Substitutions in a minibinder against a DUF2513 domain-containing protein

The target was a DUF2513 domain-containing protein from Pseudomonadota.

Target sequence: MRRDMDLLRLLLLKLEALHDEAHSIYVYEYEELLIDGYTQDQVAYHLDLAVEAGLIDTGGSGVMNGFMFRRLTWEGHDFVDAVRDDDIWKKTRQGANAAGGFSLELLKDLAKGFIRKKISEHTGVEI

Starting binder sequence: MKFKFGYGEPQGVLDFIRERFDSLTEKHFYELRAVLDFSRSEGYASDEIFEEFDELYKEYKERQ

Predicted complex (target, then binder):
């Protein structure tokens, strides 16, 4: 199964939106985390990858045939904040395709670069 | 079935089990135990909570 960075982004955004109380643990059936155009196996696989990458805190060893969720980690928030804007994400994805690379670190760095450029164009200040 | 629990209030898990007892599956008991395990790792769930959980799970198994 190929890693899909569009799916990873959408799952993290969904989990951010679902997190509505600070000191809570959530347990989902995978059916509650489905993203249109993706299979349940793809969703489960990408949630596991996001946990492995340190983007999601599950609060434990996990559960069988379900998803335990505490919160996005600091790194998870940092990534989501960089790629939340659809225009930024489109440019980031296009830049990564042209470079032939799809690492999490490359996408985050590209997205932050486009954000910096957008700020510079709006303010006239180089950052 | 989705769950949401305050991990600082582990009694909420036990109250949920009692309220929903006839609708729970064995999978649900394992999921709810994982929530309590997290609460304990954070310093909120006492041995008494786990003793009560174990009694509820025993009762569930006896009714199967």
């Amino acid at each position: 199964m190929r890693r899909d960075m569009d799916l990873l982004r959408l799952l993290l955004l969904k989990l951010e939106a679902l997190h509505d109380e600070a000191h809570s643990i959530y347990v989902y059936e995978y059916e509650e985390l489905l993203i249109d155009g993706y299979t349940q196996d793809q969703v489960a696989y990408h949630l596991d990858l996001a946990v492995e990458a340190g983007l999601i805190d599950t609060g434990g060893s996990g559960v069988m045939n379900g998803f335990m969720f505490r919160r996005l980690t600091w790194e998870g928030h940092d990534f989501v904040d960089a790629v939340r804007d659809d225009d930024i994400w489109k440019k980031t994805r296009q830049g990564a395709n042209a470079a032939g690379g799809f690492s999490l670190e490359l996408l985050k760095d590209l997205a932050k670069g486009f954000i910096r450029k957008k700020i510079s164009e709006h303010t006239g200040v180089e950052i | 079935m989705k769950f949401k629990f305050g991990y600082g209030e582990p009694q909420g898990v036990l109250d949920f089990i009692r309220e929903r007892f006839d609708s729970l599956t064995e999978k649900h008991f394992y999921e709810l135990r994982a929530v309590l395990d997290f609460s304990r790792s954070e310093g909120y769930a006492s041995d008494e909570i786990f003793e009560e959980f174990d009694e509820l799970y025993k009762e569930y198994k006896e009714r199967q």

Every structure and binding effect described here was computed, not measured.

The predicted affinity of the A34→V variant came out behind that of the starting design. A34, on the binder's second helix, had rested against target M68, and with valine there the complex could not be modelled with confidence. The space beside M68 may have suited only a small side chain, and a β-branched residue is also less comfortable in a helix.

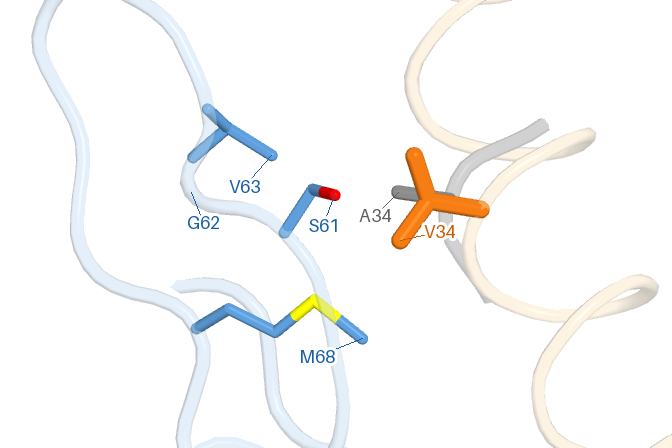
A34→V near target V63 and M68, with the old side chain in gray, the new one in orange and target residues in blue. Only one of the repeated predictions is pictured each time, with dashes for its possible hydrogen bonds; the text counts only contacts that most of the models share.

The bottom line on E31→P was poorer predicted binding. Binder E31, on the same helix, had lain against target V27 and V63, close to the like charge of target E29. Proline removed that charge but gave no reliable binding geometry. It cannot donate a backbone hydrogen bond, so damage to the helix probably outweighed any relief from repulsion.

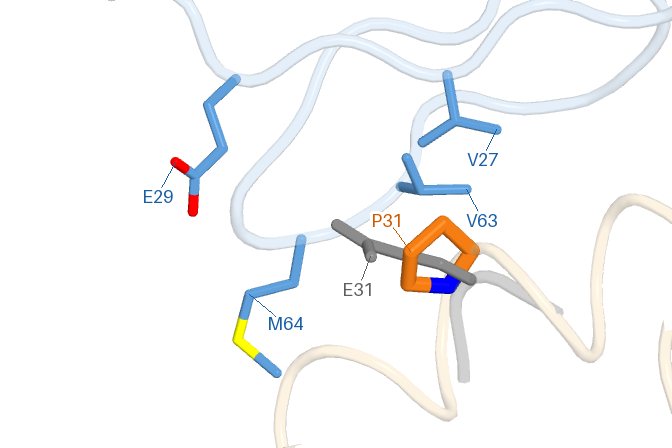
E31→P with target V27, E29 and V63.

The binder bearing F38→T was predicted to underperform the starting design. F38 had reached from the second helix to target I25, G59 and R70. The variant's placement was uncertain, but a short, polar threonine seemed unlikely to cover the surface that the ring had spanned.

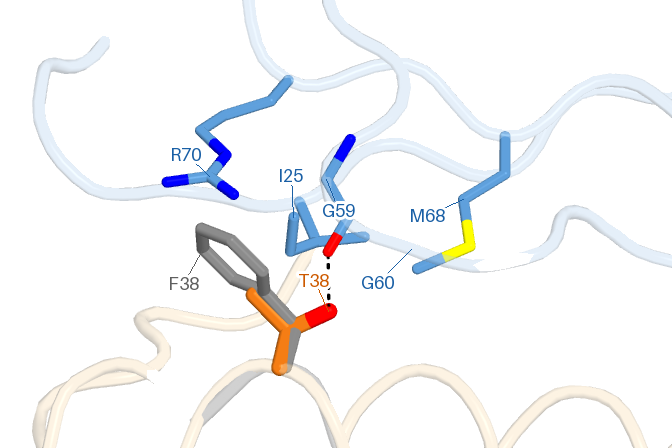
F38→T with target I25, G59 and R70.

In computed affinity, F3→L came out far ahead of the start, and this variant became the working design. Position 3 lay in the binder's first strand, where both residues made a backbone hydrogen bond with target V27 and leaned against it. Elsewhere, binder K27 gained a hydrogen bond to the backbone of target N65, while binder M1 and K2 let go of target E29 and Y28, respectively. Leucine may have fitted V27 more comfortably and let the binder settle, though the local contacts did not explain so large a gain.

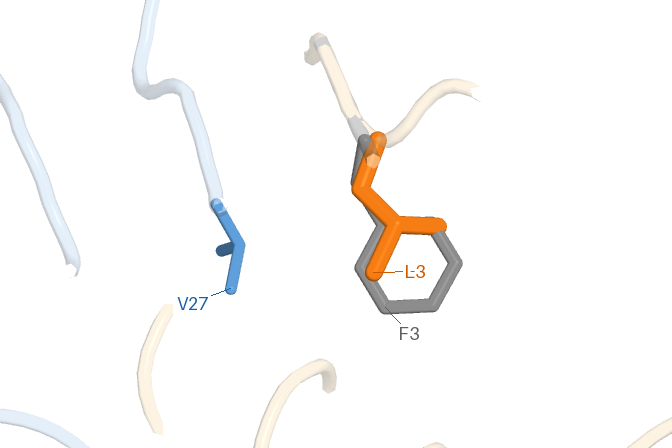
F3→L beside target V27.

For F5→H, the prediction was much poorer binding than the working design. Binder F5 had paired its backbone with that of target I25, and the histidine variant could not be placed reliably. A main-chain bond does not itself require phenylalanine, so the hydrophobic ring may have been needed to hold the binder's strand in position.

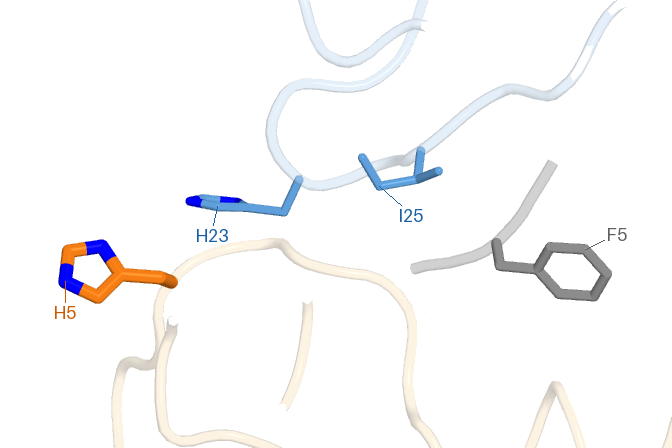
F5→H laid onto the earlier design's pose, near target H23 and I25.

The binder carrying Y7→W fell far short of the working design in predicted binding. Y7, in the loop after the strand, had made a backbone hydrogen bond with target H23 and lain across H23, S24 and I25. Tryptophan kept the H23 and S24 contacts, added a hydrogen bond to the S24 backbone and exchanged I25 for target R70, while binder F38 picked up target M68. The new contacts brought no net benefit, perhaps because the larger ring fitted the site poorly.

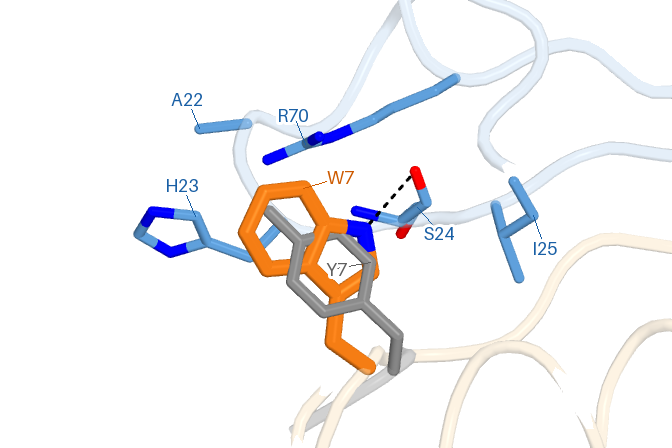
Y7→W with target H23, S24, I25 and R70.

Set against the working design, the modelled affinity of F5→E came out far behind. Where phenylalanine had supported backbone pairing with target I25, glutamate gave no dependable complex. Together with the histidine result, this suggested that the binder's strand tolerated polarity poorly here.

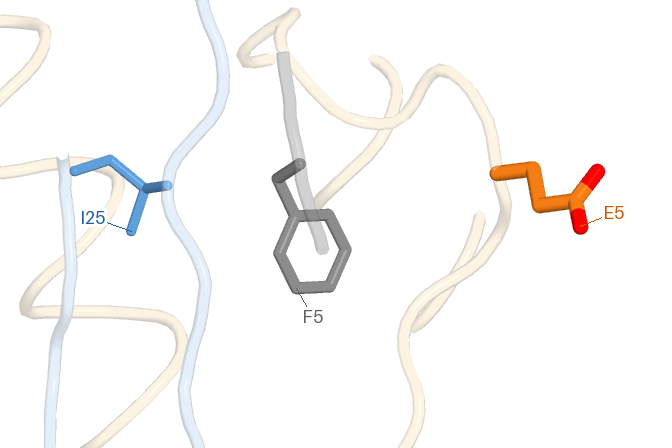
F5→E superimposed on the earlier design's pose, beside target I25.

The upshot of F38→W was much weaker predicted binding. No trustworthy arrangement emerged to replace the contacts of binder F38 with target I25, G59 and R70. Since both the smaller threonine and the larger tryptophan had lost ground, the site appeared to prefer the size and shape of phenylalanine.

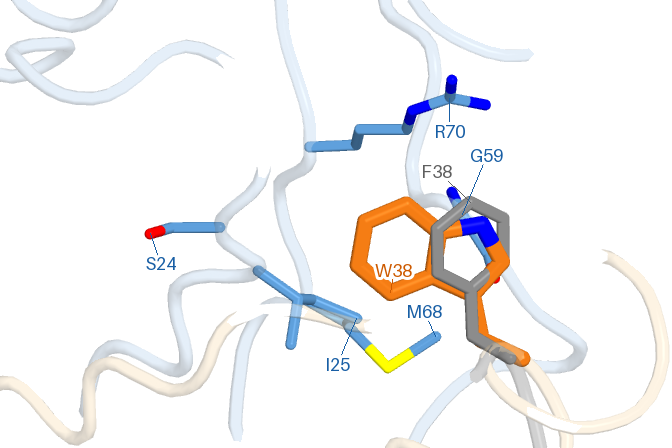
F38→W with target I25, G59, M68 and R70.

The binder bearing Y7→L was predicted to underperform the working design by a wide margin. Leucine retained the backbone bond to target H23 and still touched H23, S24 and I25, and binder F38 again gained target M68. These contacts did not account for the loss.

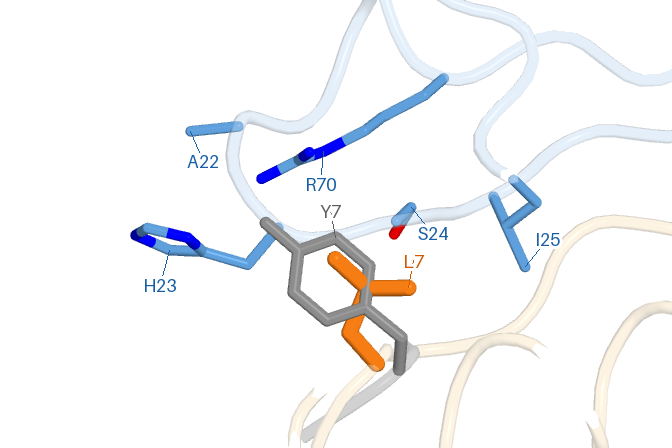
Y7→L with target H23, S24, I25 and R70.

The expected affinity of G6→N came out ahead, and the substitution joined F3→L in the working design. This glycine in the binder's strand had only grazed target H23 and S24. Asparagine brushed H23 alone, and binder K4 stopped resting against target E21. The interface offered no clear explanation, though replacing a flexible glycine might have steadied the backbone.

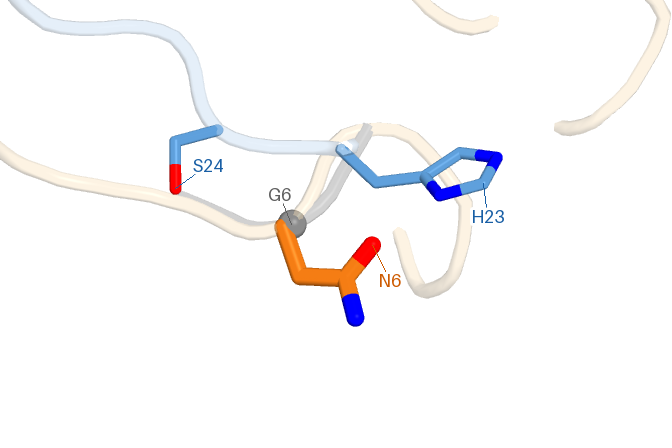
G6→N near target H23 and S24.

For K27→S, the bottom line was much poorer computed binding. From the binder's second helix, K27 had formed a salt bridge with target E29, lain along target N65 and hydrogen-bonded to its backbone. Serine managed only a hydrogen bond to N65. Binder E31 was no longer close to the like charge of target E29, but that apparently could not make up for losing lysine's reach and positive charge.

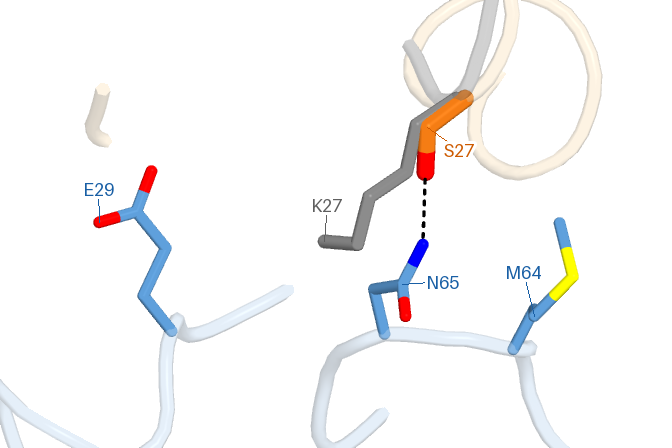
K27→S with target E29, M64 and N65.

With E42→D, the binder was predicted to bind less well than the working design. E42, further along the second helix, had been in marginal contact with target R70. Aspartate made no consistent contact with the target, although binder K4 regained its packing against target E21. The charge was unchanged, so the likely problem was a side chain too short to reach the arginine.

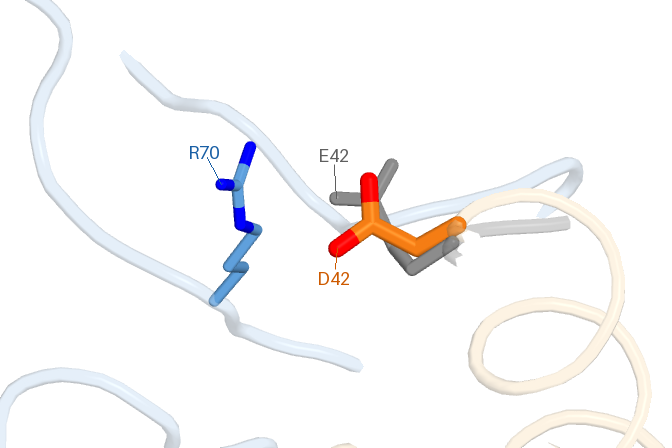
E42→D near target R70.

The predicted affinity of L3→H trailed far behind the working design. Histidine kept the backbone bond with target V27 but lost leucine's packing against it. Binder M1 gained contacts with target V27 and E29, while the hydrogen bonds that the working design made from Y7 to target R70 and from K27 to target N65 disappeared. Across the residues tried here, a nonpolar, aliphatic side chain seemed the best partner for the valine.

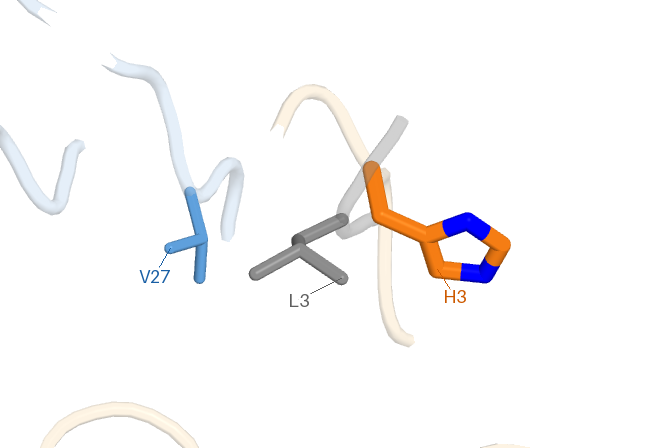
L3→H beside target V27.

The verdict on V35→E was far poorer modelled binding. V35 on the binder's second helix had sat against target I25, and the variant had no convincing placement. Pressing a carboxylate against isoleucine would probably strip away its water without offering a polar partner.

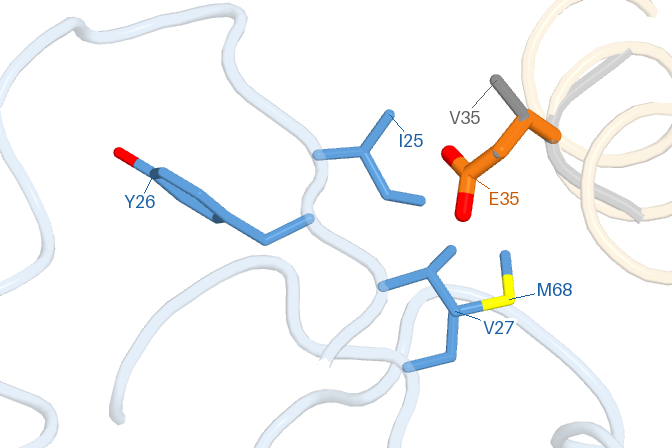
V35→E laid onto the earlier design's pose, with target I25, V27 and M68.

The binder bearing Y7→Q greatly underperformed the working design in the predictions. Glutamine kept the backbone bond to target H23 and contact with H23 and I25, but lost tyrosine's contact with target S24 and its hydrogen bond to target R70. Binder K4 gained packing against target E21 and S24. With tryptophan, leucine and glutamine all far behind, the site plausibly favored tyrosine's particular combination of ring size and hydroxyl.

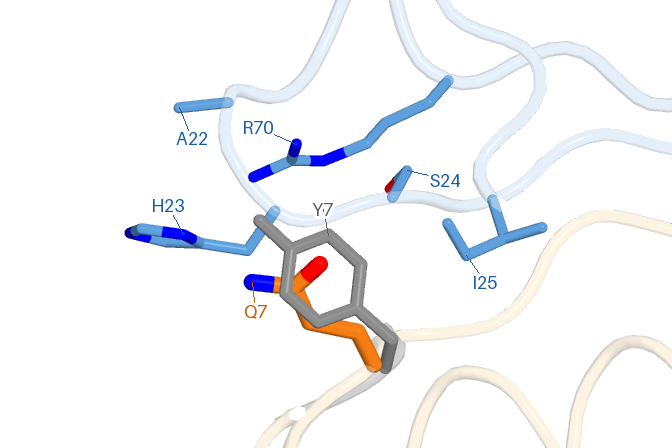
Y7→Q with target H23, S24, I25 and R70.

The computed affinity of G8→R came out ahead of the working design, and the substitution was kept. G8, in the binder's loop, had made no lasting contact with the target. Arginine lay against target H23 and hydrogen-bonded to it, and binder K4 recovered its packing against target E21. That recovery had also occurred in losing variants, so the new hold on H23 was the likelier source of the gain.

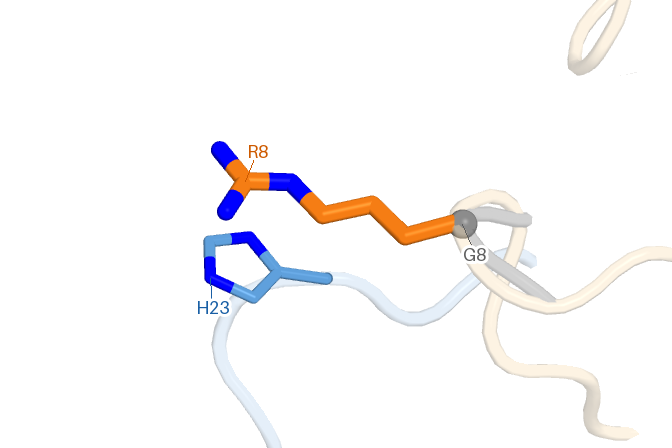
G8→R beside target H23.

The best design overall carried F3→L + G6→N + G8→R. It was predicted to bind far better than the start, and its interface was modelled with confidence.

Final binder sequence: MKLKFNYREPQGVLDFIRERFDSLTEKHFYELRAVLDFSRSEGYASDEIFEEFDELYKEYKERQ

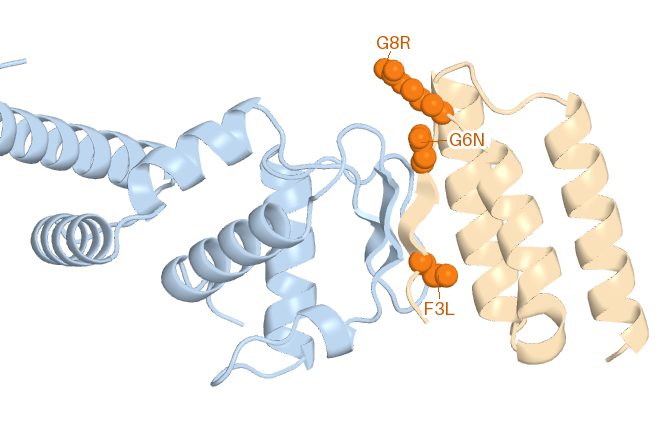
The whole final complex, with the target in pale blue, the binder in pale orange and the side chains from F3→L + G6→N + G8→R as orange spheres.

The predictions favored a binder that paired its backbone with target V27, I25 and H23 through positions 3, 5 and 7. Side chains still mattered along that stretch, with leucine preferred at 3, phenylalanine at 5 and tyrosine at 7. Between them, binder K4 formed salt bridges with target D20 and E21, although it was never varied. Asparagine at 6 did better than glycine for unclear reasons, and arginine at 8 extended the contact with target H23.

On the binder's second helix, the predictions favored a closely fitted nonpolar face, with small A34 against target M68, V35 against target I25, and F38 across target I25, G59 and R70. Long, complementary charges flanked that face in the final model, binder K27 pairing with target E29 and binder E42 with target R70. The changes to avoid were proline within this helix, polar residues at 3, 5 or 35, added bulk at 34, larger or smaller replacements at 7 and 38, and shorter side chains at 27 and 42.